User: The site on mouse Cornifelin is mostly nonpolar, with aromatic, leucine, proline and cysteine side chains and no charged ones. How does a small helical binder grip a surface that offers no salt bridges?

The target is: MSYPVTSQPQCANTCYQTQLSDWHTGLTDCCNDMPVCLCGTFAPLCLACRISDDFGECCCAPYLPGGLHSLRTGMRERYHIQGSVGHDWAALTFCLPCALCQMARELKIRE

The starting 84-residue minibinder is: HHHNLSKAQRKVLRIVLKRLVRIGLKIGLKMEMAMIKKIEKKLKKAGFSPKGVKEFVKHMKKEIKEQTKIRHIRLMAMIDYQLN

Predicted complex (target, then binder):
């Protein structure tokens, strides 16, 4: 259900399996969108607020305990993106600007 | 750290980039503090208690300041690593 047309797998057995996709851009592909990259570098919590708002959550959600992690995991679940809660934690913990930029770019691509 | 730049060129570039980083972080901090004021107004209009809003705003400000300090350290270290 992630495509502009309602997408279903093209074989009879795929109704029983959700095929996982990947992020459209890499975690470290920050320079693919320079305005997003600069915002994530110098005002990451403003970027997080924008991401949350675009995802349909309150702009304050990233400031709640665990809110940003929940947002990233929720995005992966909504769009059937492979990964784990542990990998989400690592991305946000070790490269917060990278993770936010990746999420922002993903929302632009899936809109 | 080395590419095709001379030692003097690397020193000048380090100074310029560090200044640009400081300016960018200052602007970013101001933007995030302004956003906190907008969020505070929305929470008050939504009917959350004044004490709860005050504590949440205090937490947001603390987090923003701490993250700005971490970014400052990391960006300065990256410039030194690339140009020393």
């Amino acid at each position: 259900m992630s495509y502009p047309v309602t997408s279903q797998p093209q074989c009879a057995n795929t109704c029983y399996q959700t095929q996982l996709s990947d992020w459209h851009t890499g975690l470290t592909d920050c320079c693919n969108d320079m305005p997003v990259c600069l915002c994530g570098t110098f005002a990451p919590l403003c970027l997080a607020c924008r991401i949350s708002d675009d995802f349909g959550e309150c702009c304050c959600a990233p400031y709640l305990p665990g809110g940003l992690h929940s947002l990233r995991t929720g995005m992966r679940e909504r769009y059937h993106i492979q990964g784990s809660v542990g990998h989400d934690w690592a991305a946000l913990t070790f490269c917060l600007p990278c993770a936010l930029c990746q999420m922002a770019r993903e929302l632009k691509i899936r809109e | 750290h080395h590419h095709n730049l001379s030692k003097a060129q690397r020193k000048v570039l380090r100074i310029v980039l560090k200044r640009l980083v400081r300016i960018g972080l200052k602007i970013g901090l101001k933007m995030e503090m302004a956003m906190i004021k907008k969020i505070e107004k929305k929470l008050k209009k939504a009917g959350f208690s004044p004490k709860g809003v005050k504590e949440f705003v205090k937490h947001m400000k603390k987090e923003i300041k701490e993250q700005t300090k971490i970014r400052h350290i990391r960006l300065m270290a990256m410039i030194d690593y690339q140009l020393n």

Advisor: It must rely on shape, nonpolar contact and hydrogen bonds. Every structure and binding effect discussed here is computed, not measured.

On the binder's first helix, L25 meets target F42, E32 hydrogen-bonds to the backbone of target L45, and M35 and I39 touch target Y63. On its second, F56 and M60 also meet that tyrosine, I64 touches target L45, and R71 and L75 engage target T41. Each mutant is compared with the working design, the best so far.

User: Is binding lost with G24L and E32H?

Advisor: Yes, predicted binding declines. Binder G24 only grazes target F42, but E32 lies against target A43, L45 and C46 besides making its hydrogen bond. Histidine may not reproduce that fit, though the mutant cannot be placed reliably and either change could be responsible.

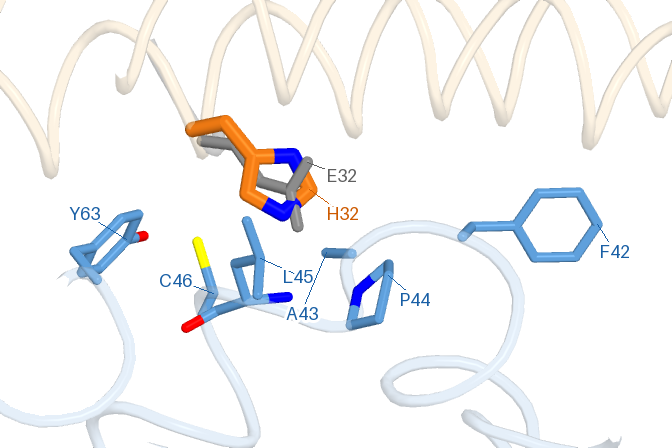
E32H, with the old side chain gray, the new one orange, and target residues including A43, L45 and C46 blue. The close-ups each come from a single predicted structure, whose polar contacts are dashed; the text goes by what most predictions agree on, which may be fewer bonds.

User: What is the expected binding outcome of E32L, M35V and R71W?

Advisor: Probably greatly diminished binding. Binder E32 and R71 hydrogen-bond to the target backbone at L45 and T41. Leucine's side chain cannot do that, tryptophan has a very different shape from arginine, and valine lacks methionine's reach. These are only possible causes, since the mutant's pose is uncertain.

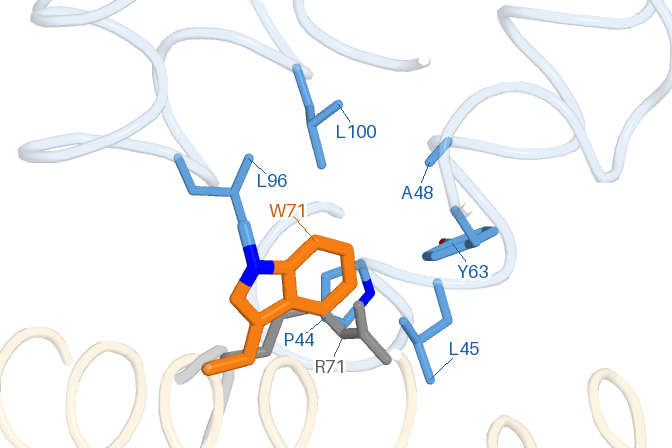
R71W near target P44, L45 and L96, with the old binder laid onto the new pose.

User: Is the mutant with V21S and M60I predicted to be the better binder here?

Advisor: No, predicted slightly worse. Binder V21 brushes target F42, and M60 rests on target Y63. Branched isoleucine may follow the ring less easily than flexible methionine, but no dependable pose shows this. The start remains the working design.

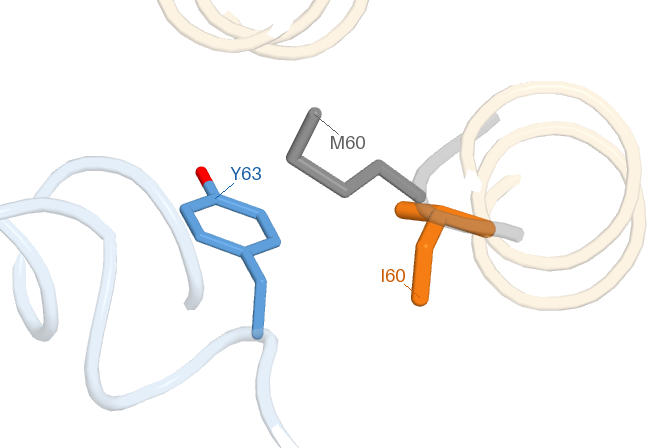
M60I beside target Y63.

User: In which direction do M35L, I64T and Q67E push binding?

Advisor: Sharply upward, in the prediction. Binder L35 keeps target C46 and C49 while giving up L45 and Y63. Binder T64 still touches target L45 and adds a hydrogen bond to target Y63, while position 67, formerly without a steady partner, grazes target L96.

Elsewhere, binder I39 gains target C60, and H59 hydrogen-bonds to the backbone of target Y63. The helices may settle better around that tyrosine, though no single change can be credited. All three enter the working design.

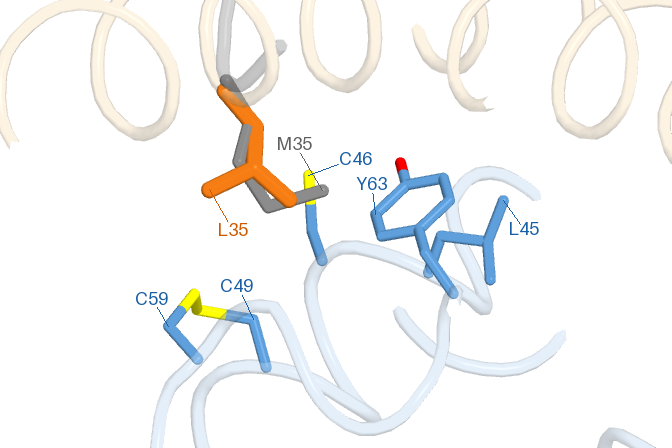
M35L among target L45, C46, C49 and Y63.

User: Is binding lost with G24V, G28V and E63M?

Advisor: Yes, modelled binding declines. All three positions go from glancing to close contact: both valines with target F42, V28 also with target A43, and M63 with target Y63. However, binder L25 loses target F42, and E32 loses target A43 and its backbone hydrogen bond. Bulk in place of the glycines may displace the first helix.

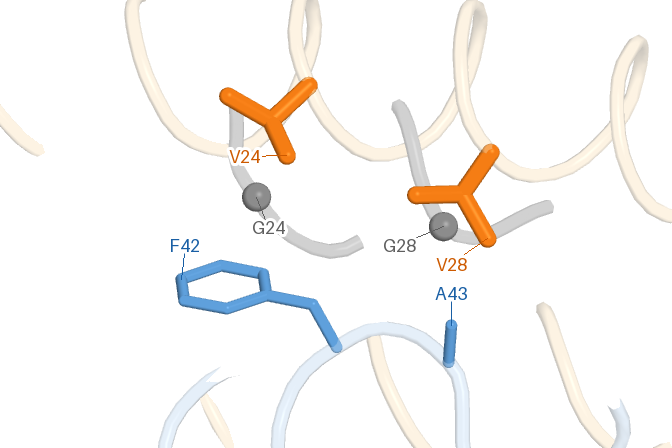
G24V and G28V beside target F42 and A43.

User: What is the expected binding outcome of G28V, M60K and L75I?

Advisor: Probably much weaker binding. Binder G28 sits by target F42 and A43, M60 on target Y63, and L75 on target T41. Crowding at 28 or a charge in nonpolar surroundings at 60 could hurt, but the new contacts cannot be established.

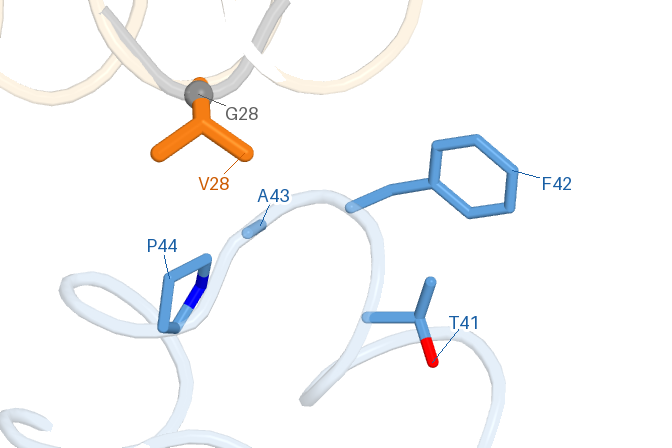
G28V near target F42 and A43, with the old binder laid onto the new pose.

User: Is the mutant with Q9E, L35M and T64A predicted to bind better?

Advisor: No, predicted worse. Binder position 9 has no lasting contact either way. Binder M35 regains target L45 and Y63, while I39 loses target C60 and Y63. Alanine at 64 drops the hydrogen bond to that tyrosine and scarcely reaches target L45, which may loosen this region.

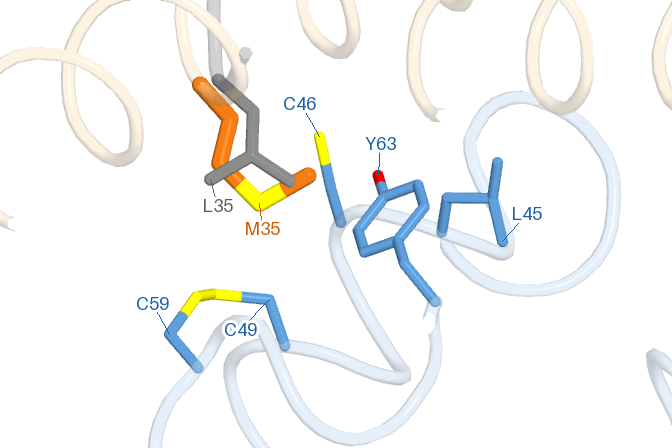
L35M among target L45, C46, C49 and Y63.

User: In which direction do H59Y and E63L push binding?

Advisor: Upward, as computed. On the second helix, Y59 keeps the hydrogen bond to the backbone of target Y63 and also leans on that residue. Binder L63 presses against the same tyrosine, which glutamate only skimmed. More nonpolar cover plausibly outweighs the loss of its contact with binder F56 and its hydrogen bond with binder T64. Both changes are kept.

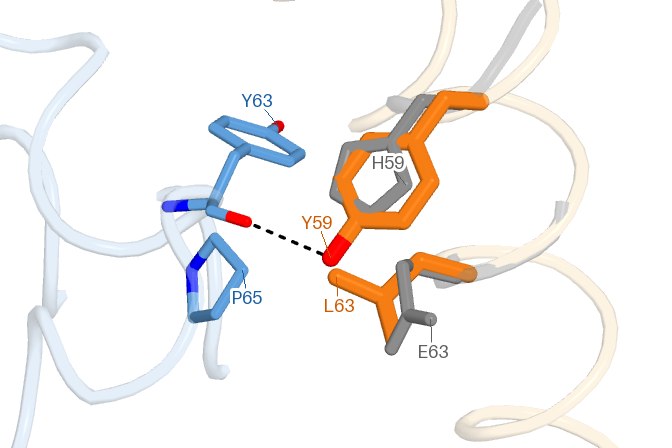
H59Y and E63L beside target Y63 and P65.

User: Is binding lost with Y59W, T64M and R71M?

Advisor: No, a slight gain is predicted. Binder W59 retains the backbone hydrogen bond but not the packing against target Y63, and M64 only brushes target L45. Binder M71 gives up arginine's hydrogen bond to target T41, stays against that residue and reaches target P97.

Binder M31 also gains target A43, and L75 gains target F42. These nonpolar additions may narrowly offset the losses. All three changes join the working design.

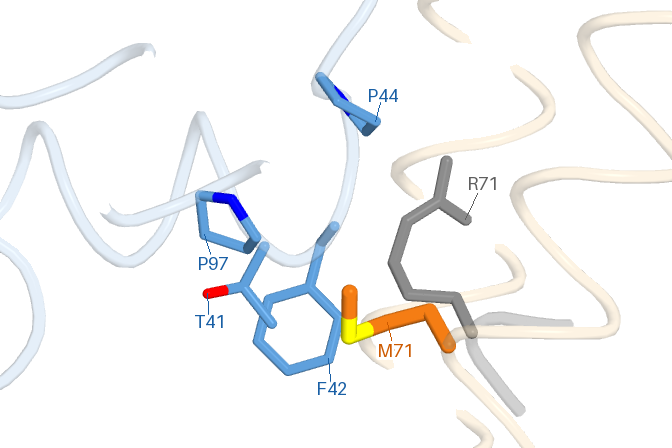
R71M near target T41, P44 and P97.

User: What is the expected binding outcome of I36W, M60I and R74M?

Advisor: Probably severely diminished binding. Binder I36 grazes target Y63 and M60 rests against it, so a bulky ring and a branched side chain could disturb that fit. Methionine also cannot replace the hydrogen bond from binder R74 to the backbone of target F94. Without a trustworthy pose, the cause stays open.

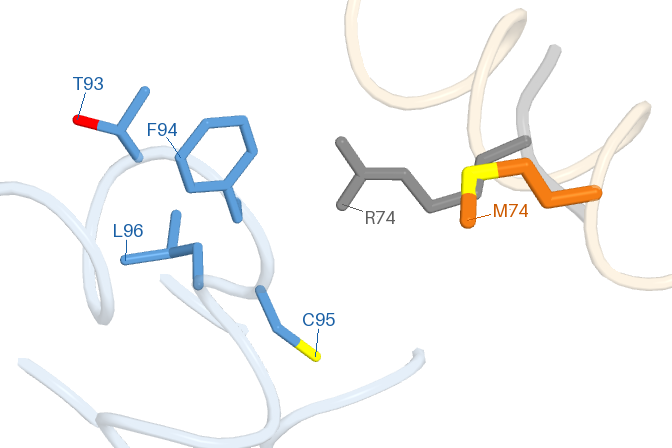
R74M near target T93, F94, C95 and L96.

User: Is the mutant with L35M, L63E and M64A predicted to be the better binder?

Advisor: No, predicted worse. Binder positions 35 and 64 keep their partners, but E63 leaves target Y63 and merely skims target L45. Glutamate probably covers the ring less well than leucine. Although binder W59 gains target P65, M31 and I39 lose target A43 and C60 respectively, and binder R74 loses its hydrogen bond.

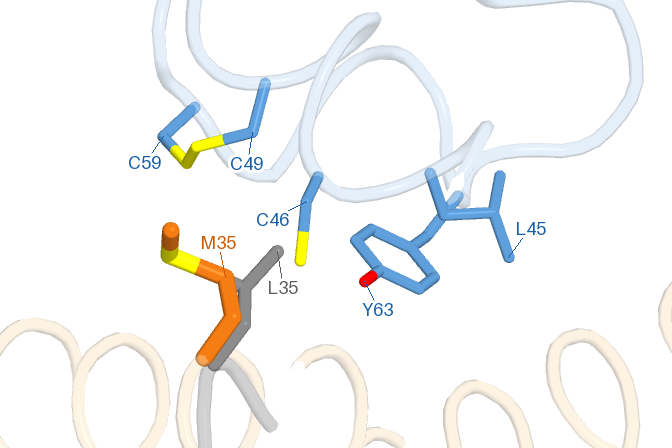
L35M near target C46 and C49.

User: In which direction do L35M and M71S push binding?

Advisor: Nowhere; predicted binding stays about level. Binder M35 keeps target C46 and C49 and adds target C59. The short S71 only grazes target T41 and P44, while binder R74 takes over target P97 and loses its hydrogen bond. Gains and losses may cancel, and the working design stays as it is.

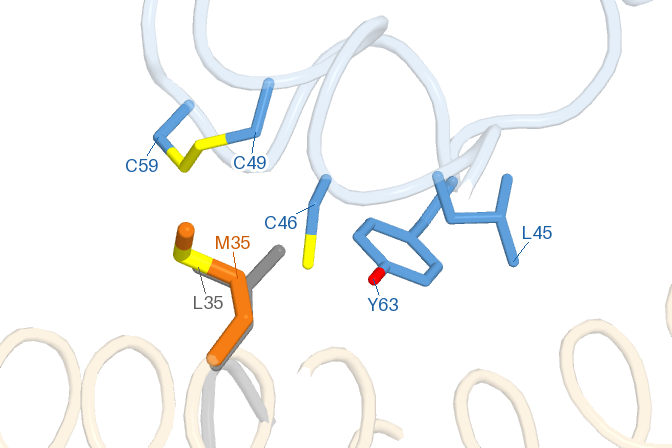
L35M near target C46, C49 and C59.

User: Is binding lost with L35M, M64A and M71R?

Advisor: Yes, binding is predicted to fall. Binder R71 recovers its hydrogen bond to target T41 and meets target P44, but leaves P97. Binder M31, I39 and E67 lose target A43, C60 and P44 respectively. Alanine at 64 again accompanies a decline, yet contacts at 35 and 64 are unchanged and do not explain it.

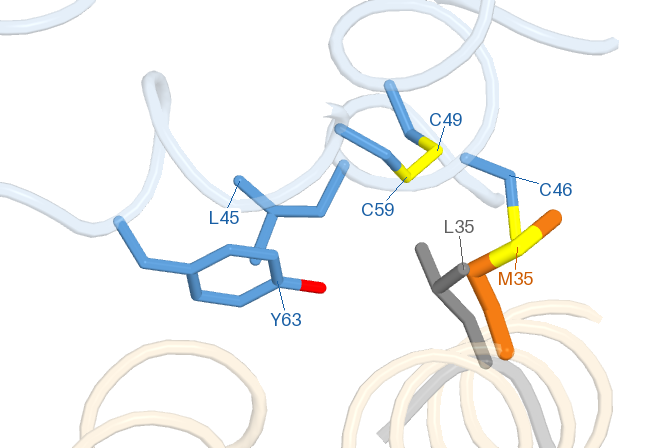
L35M with target C46, C49 and Y63.

User: What is the expected binding outcome of I36V and L63I?

Advisor: Probably far weaker binding. Binder V36 loses a faint contact with target Y63, and I63 shifts from that ring to target L45. Binder M64 now meets both, but M31, I39 and E67 again lose target A43, C60 and P44. Branching nearer the backbone at 63 may reseat the helix, though the two changes are not separated.

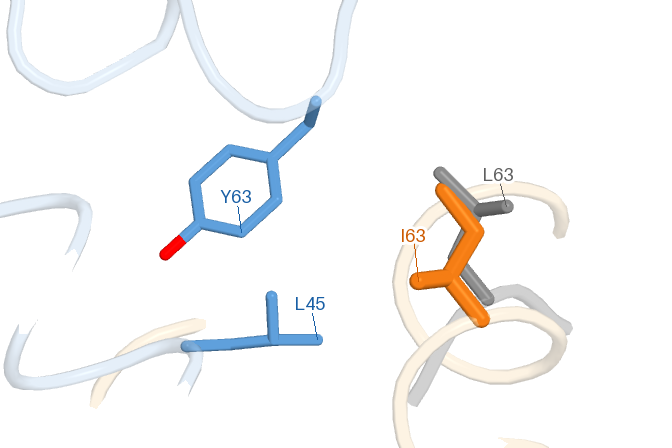
L63I beside target L45 and Y63.

User: Which design comes out best overall?

Advisor: The working design carrying M35L, H59W, E63L, I64M, Q67E and R71M. It is predicted to bind far better than the start, with a confidently modelled interface.

Its sequence is: HHHNLSKAQRKVLRIVLKRLVRIGLKIGLKMEMALIKKIEKKLKKAGFSPKGVKEFVKWMKKLMKEETKIMHIRLMAMIDYQLN

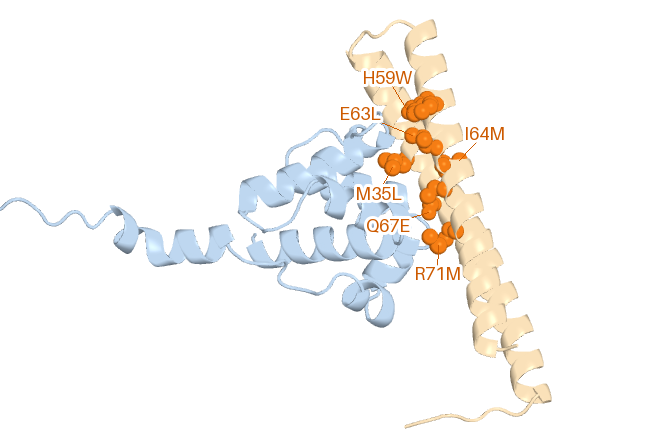
The final complex, with the target pale blue, the binder pale orange, and side chains that differ from the start as orange spheres.

User: What does this target want from a binder?

Advisor: The predictions favor nonpolar cover around target Y63, supplied by binder I39, F56, M60 and L63, with an aromatic hydrogen-bonding residue at 59. Binder L35 suits target C46 and C49, though methionine can be tolerated. Binder L25, M31, M71 and L75 extend the nonpolar contact across target T41, F42, A43 and P97, while binder E32 and R74 hydrogen-bond to the target backbone.

The predictions lean against enlarging the binder's glycines at 24 and 28, replacing E32 or M60, and putting glutamate or isoleucine at 63 or alanine at 64. Because the changes come in groups, each preference is an inference. Overall, they favor nonpolar side chains whose shapes add contact while leaving their neighbors in place.